The target was the ligand-binding domain of a transcription regulator of the AsnC/Lrp family. Its site combined helices, strands and loops, and offered several lysines among acidic, polar and nonpolar side chains. The binder was an antibody Fv.

Target sequence: MVVKAYVLVQAQLGMARSVAKAVTKIKGVKMVHAVTGVYDVIAYLELSDMTSLSELVIKKIQSAKGVERTHTAIVV

Starting design: VH: EVQLVESGGGLVQPGGSLRLSCAASGFSVRDYVIHWVRQAPGKGLEWVASIKVQLEATYYADSVKGRFTISADTSKNTAYLQMNSLRAEDTAVYYCAREEYDKDLAYWGQGTLVTVSS VL: DIQMTQSPSSLSASVGDRVTITCRASQSIDDDLAWYQQKPGKAPKLLIYSATKLQSGVPSRFSGSRSGTDFTLTISSLQPEDFATYYCQQDDDPLYTFGQGTKVEIK

Folding the sequences together gives this model.
């Protein structure tokens, strides 16, 4: 079953666009935008299972240069 | 069902151009990453290019960078590989392939043969 | 660039044998490695993704493993339909790289 999720990213000052570009390379990322407000980047993901969401994709987003925090919202 | 059908292969002289097509059915090329992979006769697989339509991102192998262009037309649900300045070493069967979410190349077409010869 | 060194280039085996094929990455690629099977005149077929995960519809005699930058495809009991060429492929960068292939032939 496909897992659909949003990952909301807080980035270091001035790094929202570079973070968005890095996230573009990650498998399972369908959309990514640098945004205004409390978060700096929002990514939409579609993945093959929950293990992929928590371990592979989130870790890759969190390890991107300039990422400070992430919050994940799973589509119900 | 998911299908990919390549077309546009043929015989071309060195320095010439060809455009390959990858007609997709059972999914939208807008929503999935499409790849081109080639295989020279009797040789292994070589990745060529990929496109992420929604993210407006394209990637190329060094061997084709500057000569090949991957694109997509979502209204025709088709991906393309424009091949310019062709060389003998570009002779290969060209496959298009699709990723499945965070998996690698789960769906492949049948391939189309490109022969670059004098 | 990440280079994928696959070994052996070919091997001969009998039905029922345990077959092991290895692929070494020139640098760390985490678990971003896939294995494909290709029979003559056919497109490749995905067997393993993310180093160890079995693709849907692939028999359980196929398995993948990782130790650092060394990746292994194992066929626990070779069947007649398993005689083919096998490729590893990395995807740790937007650029993909295939190994040179391993041909598995009947003994």
């Amino acid at each position: 079953m496909v897992v659909k999720a949003y990952v909301l990213v807080q980035a270091q000052l001035g790094m929202a666009r570079s973070v968005a570009k890095a996230v573009t390379k990650i498998k399972g990322v369908k959309m990514v935008h640098a945004v205004t407000g409390v978060y700096d980047v929002i990514a939409y993901l579609e993945l093959s299972d929950m293990t992929s969401l928590s371990e592979l994709v989130i870790k890759k987003i969190q390890s991107a240069k300039g990422v400070e925090r992430t919050h994940t919202a799973i589509v119900v | 069902e998911v299908q990919l059908v390549e077309s546009g292969g043929g015989l071309v002289q060195p320095g010439g151009s060809l455009r390959l097509s990858c007609a997709a059915s059972g999914f939208s090329v807008r929503d999935y990453v499409i790849h081109w992979v080639r295989q020279a006769p009797g040789k292994g697989l070589e990745w060529v290019a990929s496109i992420k339509v929604q993210l407006e991102a394209t990637y190329y192998a060094d061997s084709v960078k500057g000569r090949f262009t991957i694109s997509a037309d979502t209204s025709k649900n088709t991906a393309y590989l424009q091949m310019n300045s062709l060389r003998a070493e570009d002779t290969a069967v060209y496959y298009c392939a699709r990723e499945e979410y965070d998996k690698d190349l789960a769906y492949w077409g049948q391939g189309t043969l490109v022969t670059v010869s004098s | 660039d990440i280079q994928m060194t696959q070994s052996p280039s070919s091997l001969s085996a009998s039905v029922g044998d345990r077959v092991t094929i290895t692929c070494r990455a020139s640098q760390s690629i985490d678990d971003d490695l896939a294995w494909y099977q290709q029979k003559p005149g056919k497109a490749p077929k995905l067997l393993i993704y993310s180093a160890t995960k079995l693709q849907s519809g692939v028999p359980s005699r196929f398995s993948g493993s990782r130790s650092g930058t060394d990746f292994t495809l194992t066929i626990s009991s070779l069947q007649p339909e398993d005689f083919a060429t096998y490729y590893c492929q990395q995807d740790d960068d937007p650029l993909y790289t295939f190994g040179q292939g391993t041909k598995v032939e009947i003994k």

Structures and outcomes alike were computed, with no laboratory measurement behind them. Binder residues are marked HC (heavy chain) or LC (light chain), and unmarked residues belong to the target. Numbering is sequential along each chain. Each trial modified the best design so far, the incumbent, and was judged against it.

The first trial combined HC K103Y with LC D92E. The CDR-H3 lysine had grazed K27 and S48, while the CDR-L3 aspartate had no steady contact. Per the model, binding moved sharply downward. No reliable pose emerged, so the contacts offered no explanation.

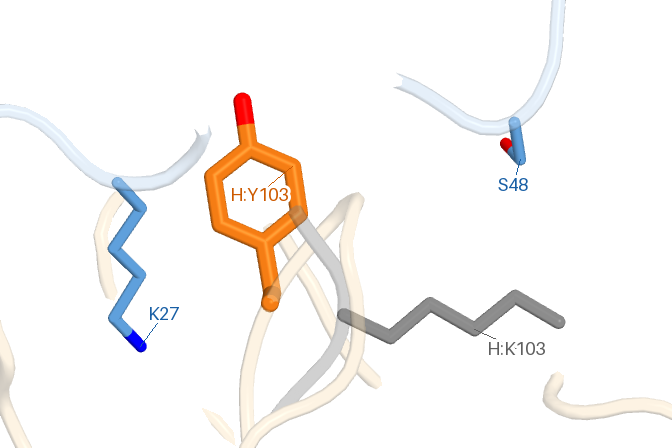
HC K103Y near K27 and S48, with the old side chain gray, the new one orange and target residues blue. The close-ups each come from a single predicted structure, whose polar contacts are dashed; the text follows the consensus of the predictions, so the two can differ.

In HC Y32E/Q54N, the CDR-H1 tyrosine had brushed K30, and the CDR-H2 glutamine K30 and M31. Carrying these substitutions, the binder was predicted to bind better and became the incumbent. HC E32 formed a salt bridge with K30, while HC N54 remained peripheral. The new charge pair was the likelier cause, though it was not tested alone.

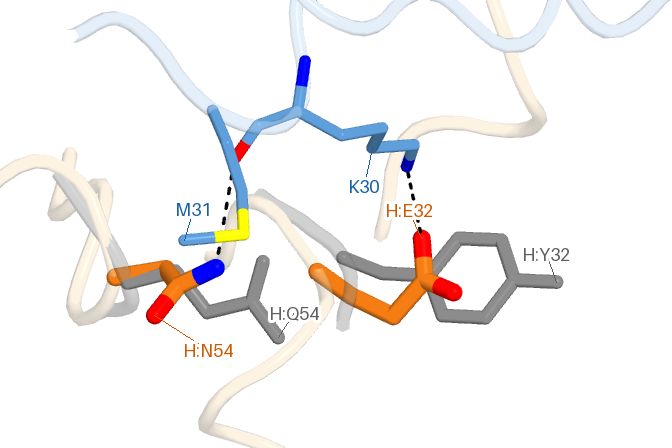
HC Y32E/Q54N beside K30 and M31.

HC L55F/Y59I altered a CDR-H2 leucine lying against T24, K30 and M31, and a tyrosine skimming T24 and K25. The predicted verdict was strongly unfavorable. The phenylalanine lost K30, the isoleucine made no steady contact, and the salt bridge from LC K53 to D49 disappeared. A rigid ring may have fitted this patch less well than leucine.

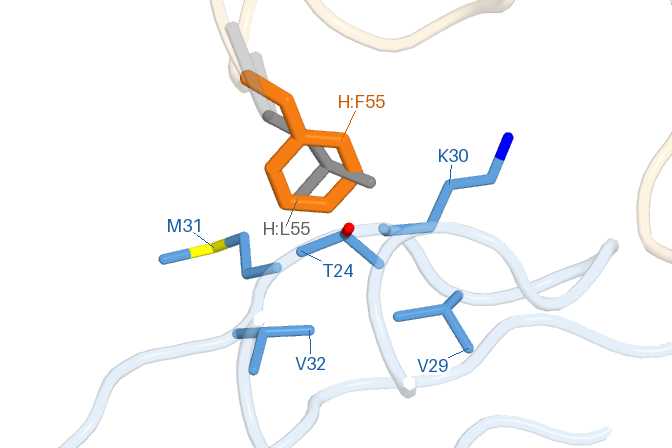
HC L55F with T24, V29, K30, M31 and V32.

HC D104E and LC D91E lengthened two aspartates, both salt-bridged to K27. Modelled binding moved neither up nor down, and the incumbent stayed. Both glutamates kept their bridges, suggesting that the flexible lysine could accommodate either length.

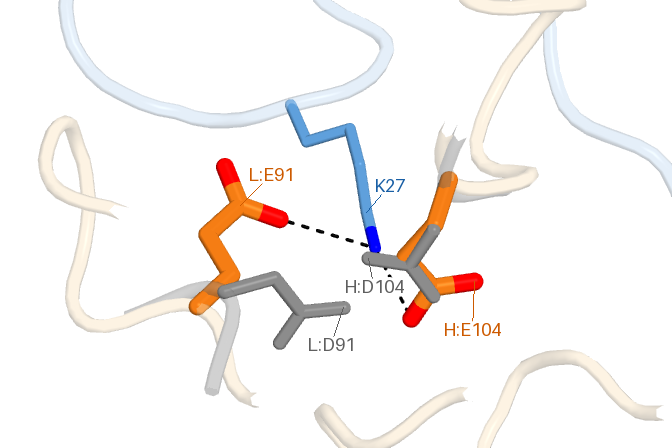
HC D104E and LC D91E around K27.

HC D104W came with LC Y96L, replacing one of those acids and a tyrosine at the fringe of K27. The binder was predicted to be severely impaired and could not be placed with confidence. Tryptophan may have crowded the lysine's surroundings, although the lost tyrosine could also have mattered.

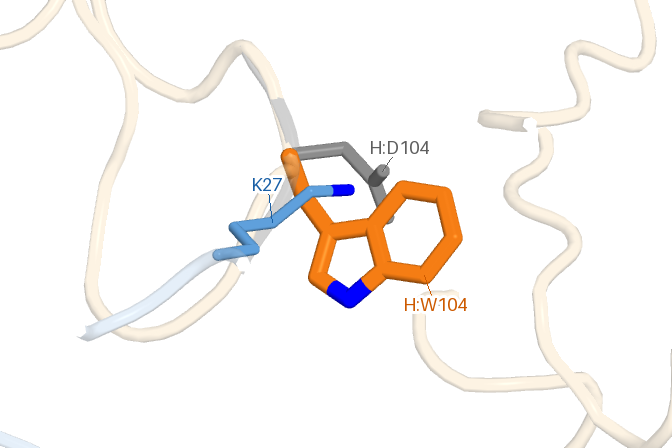
HC D104W near K27, laid onto the incumbent's pose.

In HC N54R/Y101A, the asparagine had lightly touched K30 and M31, and the CDR-H3 tyrosine had rested on V2, E46 and L47. The computed verdict was unfavorable. Arginine packed against M31, and alanine kept the tyrosine's three neighbors but presumably covered much less of them.

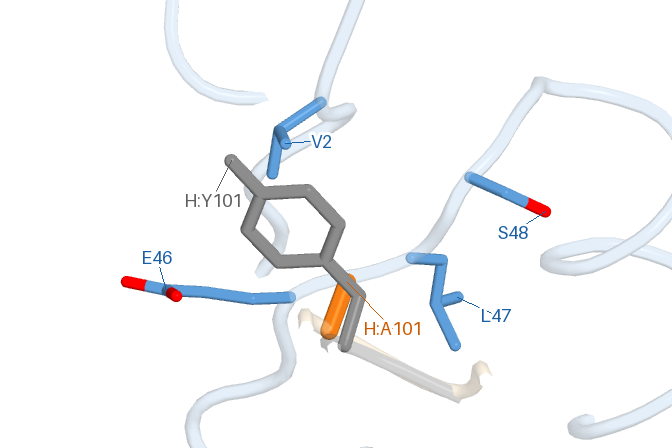
HC Y101A with V2, E46, L47 and S48.

HC Y101W enlarged the same ring, while LC Y49R replaced a framework tyrosine bordering S48 and D49. Predicted binding fell steeply. With no dependable pose, a poor fit of the indole could not be distinguished from harm done by the arginine.

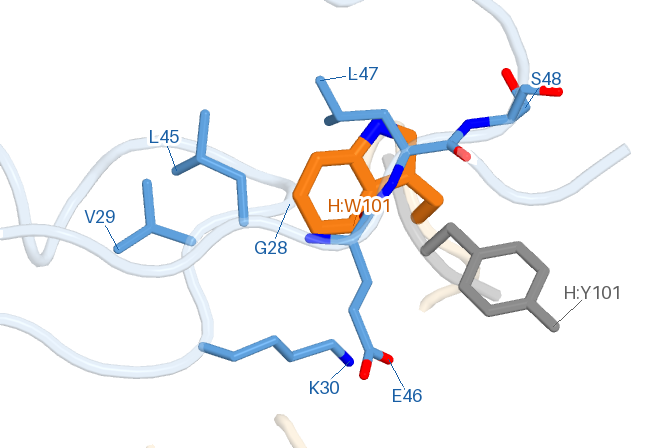
HC Y101W amid G28 to K30 and L45 to S48, laid onto the incumbent's pose.

LC D93T/P94F changed a CDR-L3 aspartate that grazed K25 and a proline packed against it. Carrying the pair, the binder was expected to bind less well. Phenylalanine still met K25, but threonine had no steady partner. Losing proline's rigidity, or an acid near lysines, could have been responsible.

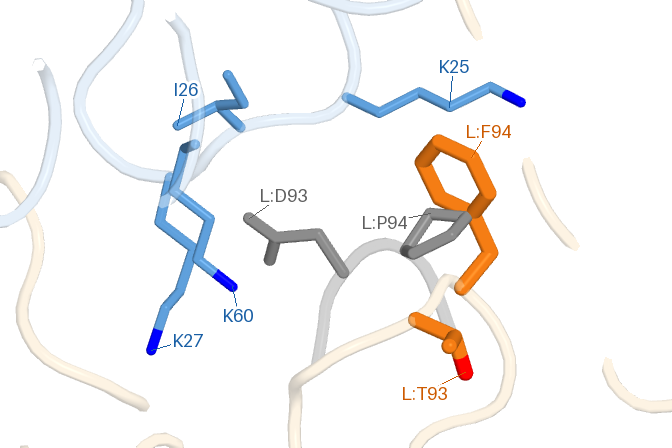
LC D93T/P94F with K25, I26, K27 and K60.

HC Y59S and LC D92W replaced marginal contacts, the tyrosine's with T24 and K25 and the aspartate's with K60. The predicted verdict was heavily unfavorable. Tryptophan packed on K60, serine made no steady contact, and HC L55 lost K30. The added packing apparently could not offset removing a ring and a complementary charge.

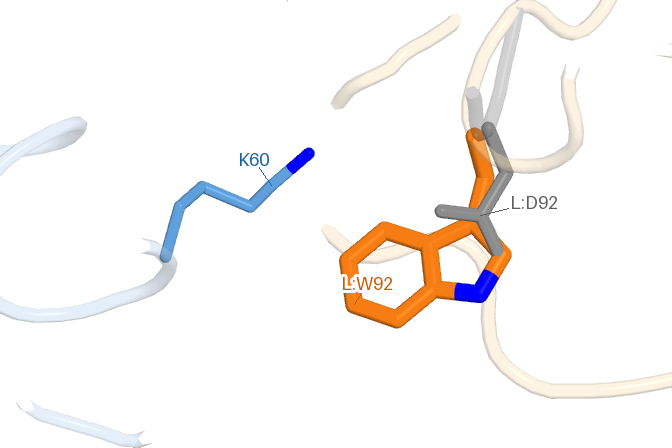
LC D92W beside K60.

HC K103D and LC K53N removed two lysines. The first had packed against S48, while the second, in CDR-L2, had bridged to D49 and hydrogen-bonded to S52. Per the model, binding dropped sharply, and no trustworthy pose remained. Both substitutions made the binder more negative near D49, a plausible penalty.

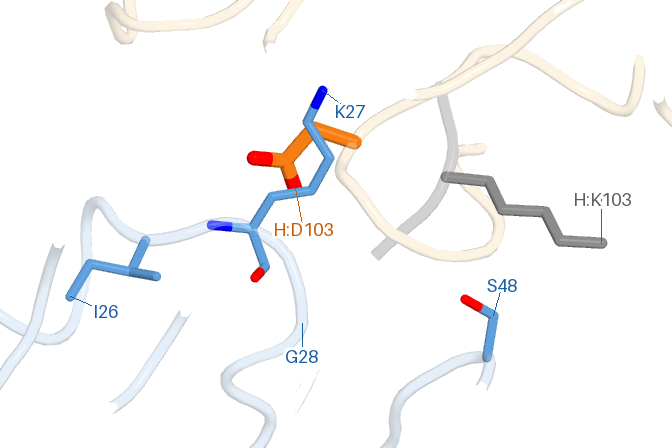
HC K103D with I26, K27, G28 and S48, laid onto the incumbent's pose.

HC K103Y returned with LC D93E, at positions that had leaned on S48 and brushed K25, respectively. The binder was predicted to be greatly impaired, and its placement was uncertain. Two such results with different, conservative partners cast suspicion on the tyrosine without isolating it.

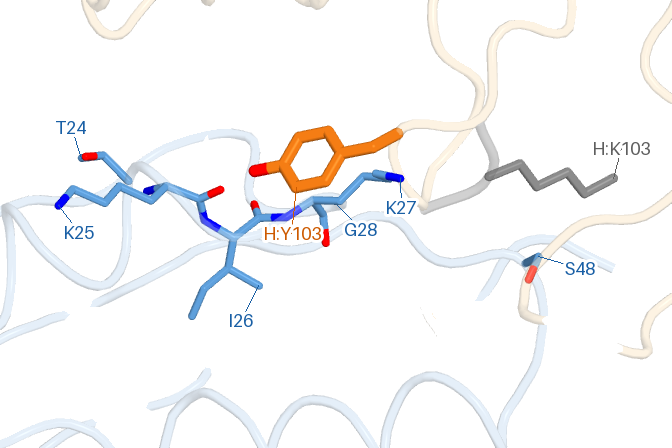
HC K103Y near T24 to G28 and S48, laid onto the incumbent's pose.

LC D30E/K53M altered the CDR-L1 aspartate bridged to K59 and the lysine engaging D49 and S52. The computed verdict was strongly unfavorable. Glutamate merely grazed K60, methionine found no steady partner, and HC E32 now lay near the like-charged E46. Losing two salt bridges at once probably accounted for much of the decline.

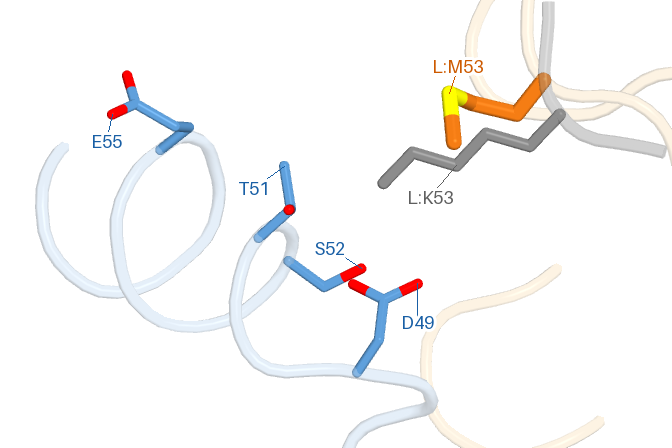
LC K53M with D49, T51, S52 and E55.

HC S28T/Y101H changed a serine without steady contacts and the tyrosine over V2, E46 and L47. Modelled binding moved far downward, with no convincing pose. The smaller, more polar histidine was the natural suspect, but size alone could not explain it, since the alanine variant had kept a pose.

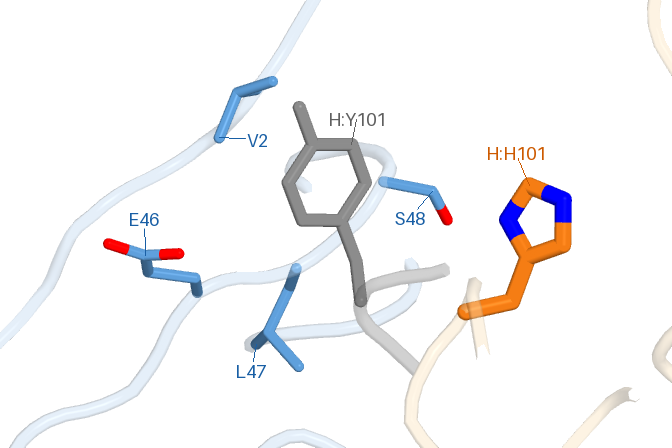
HC Y101H with V2, E46, L47 and S48, laid onto the incumbent's pose.

HC E99A/K103L replaced CDR-H3 residues that packed against K27 and S48, respectively. The binder was predicted to be much weaker, and no firm pose was found. Stripping two charges may have unsettled the loop, but this remained conjecture.

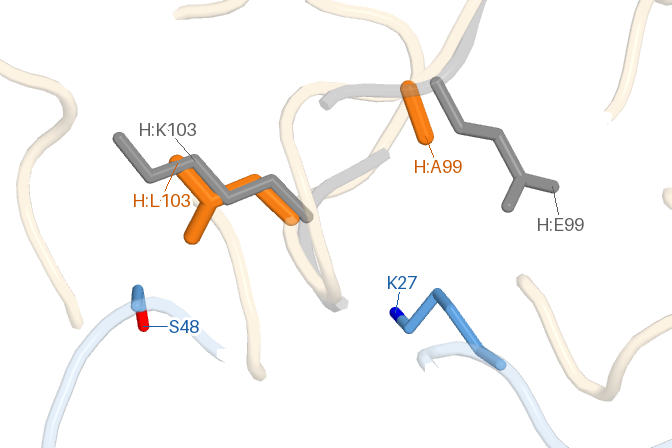
HC E99A/K103L near K27 and S48.

LC D31Y/D91N removed one aspartate at the edge of K59 and another packed against and salt-bridged to K27. The predicted verdict was favorable, and both substitutions were carried forward. Tyrosine had no steady contact, and asparagine only brushed K27 and K60. Elsewhere, HC Y59 gained packing on K25 and LC D93 on K60. Thinning a crowded set of acids may have let the loops settle better.

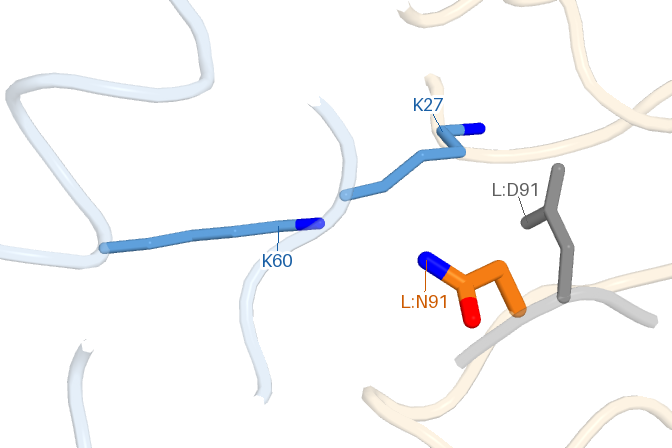
LC D91N with K27 and K60.

In HC D31T/D104G, the first aspartate had made a backbone hydrogen bond to K30, and the second had packed against and bridged to K27. Predicted binding moved upward, giving a new incumbent. Threonine kept the backbone bond, while glycine made no steady contact. LC N91 gained a hydrogen bond to K27, LC D32 packed against that lysine, and HC L55 reached V29. Vacating space beside K27 may have let the light chain close in, although the threonine's share was unknown.

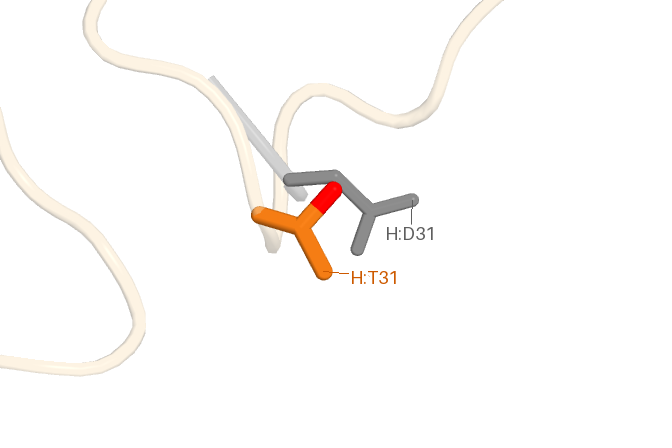
Close-up of HC D31T, with no target residue near enough to be drawn.

HC E32Q/D102L neutralized the partner of K30 and a CDR-H3 aspartate that packed against K27 and L47 and hydrogen-bonded to K27, S48 and S52. The binder was predicted to be severely impaired, leaving no credible pose. Leucine could not reproduce the side-chain hydrogen bonds, nor glutamine the salt bridge, and either loss might have sufficed.

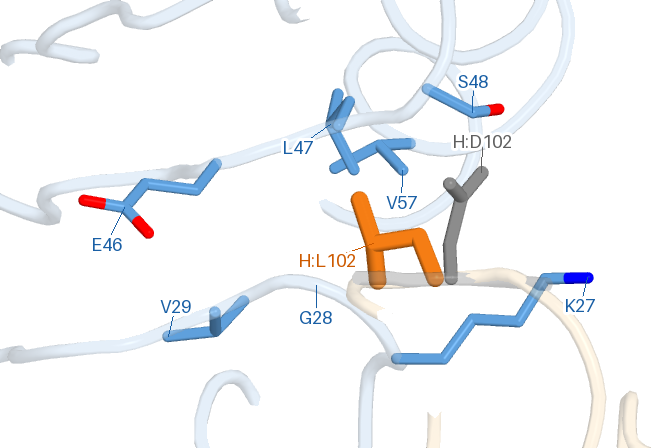
HC D102L amid K27 to V29, E46 to S48 and V57, laid onto the incumbent's pose.

HC Y101F and LC N91V removed polar groups from the tyrosine on V2, E46 and L47 and the asparagine hydrogen-bonded to K27. The computed verdict was unfavorable. Both replacements preserved the packing, but valine lost the hydrogen bond. That was a plausible cause, though the missing hydroxyl may also have contributed.

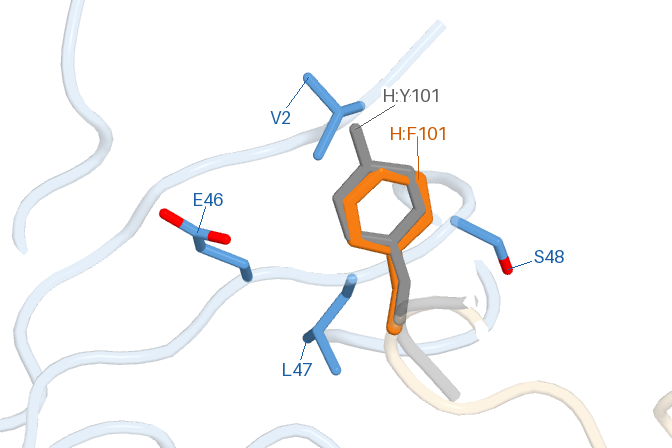
HC Y101F with V2, E46, L47 and S48.

The best design overall carried HC D31T/Y32E/Q54N/D104G and LC D31Y/D91N. It had a confidently modelled interface and was predicted to bind far better than the starting design.

Final design: VH: EVQLVESGGGLVQPGGSLRLSCAASGFSVRTEVIHWVRQAPGKGLEWVASIKVNLEATYYADSVKGRFTISADTSKNTAYLQMNSLRAEDTAVYYCAREEYDKGLAYWGQGTLVTVSS VL: DIQMTQSPSSLSASVGDRVTITCRASQSIDYDLAWYQQKPGKAPKLLIYSATKLQSGVPSRFSGSRSGTDFTLTISSLQPEDFATYYCQQNDDPLYTFGQGTKVEIK

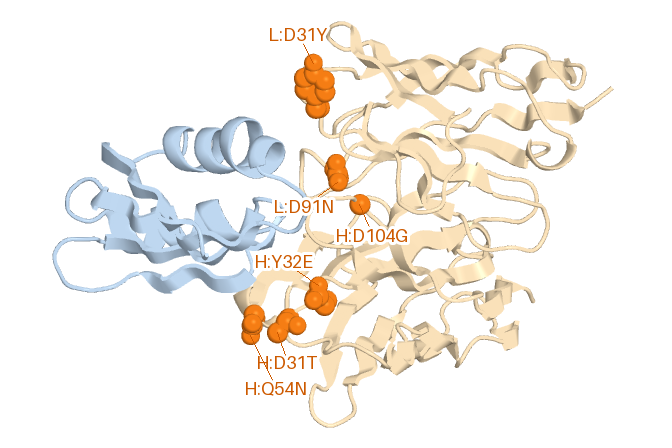
The final complex, with the target pale blue, the binder pale orange and side chains that differ from the start as orange spheres.

Taken together, the predictions favored well-placed charge partners: HC E32 for K30, LC D30 for K59, LC D32 for K27 and K60, LC D92 for K60, and LC K53 for D49. Around K27, however, fewer acids did better. The preferred arrangement had a neutral hydrogen-bonding asparagine at LC 91 and glycine at HC 104, with HC D102 retained to bond to K27, S48 and S52.

Packing came from HC L55 on T24 and V29 to M31, HC Y59 and LC P94 on K25, HC Y101 on V2, E46 and L47, and HC K103 on S48. The predictions argued against replacing these side chains, against bulky aromatics at HC 55, HC 103, HC 104 or LC 92, and against giving up the lysine at LC 53. Because every trial paired two substitutions, each preference for a single position remained an inference.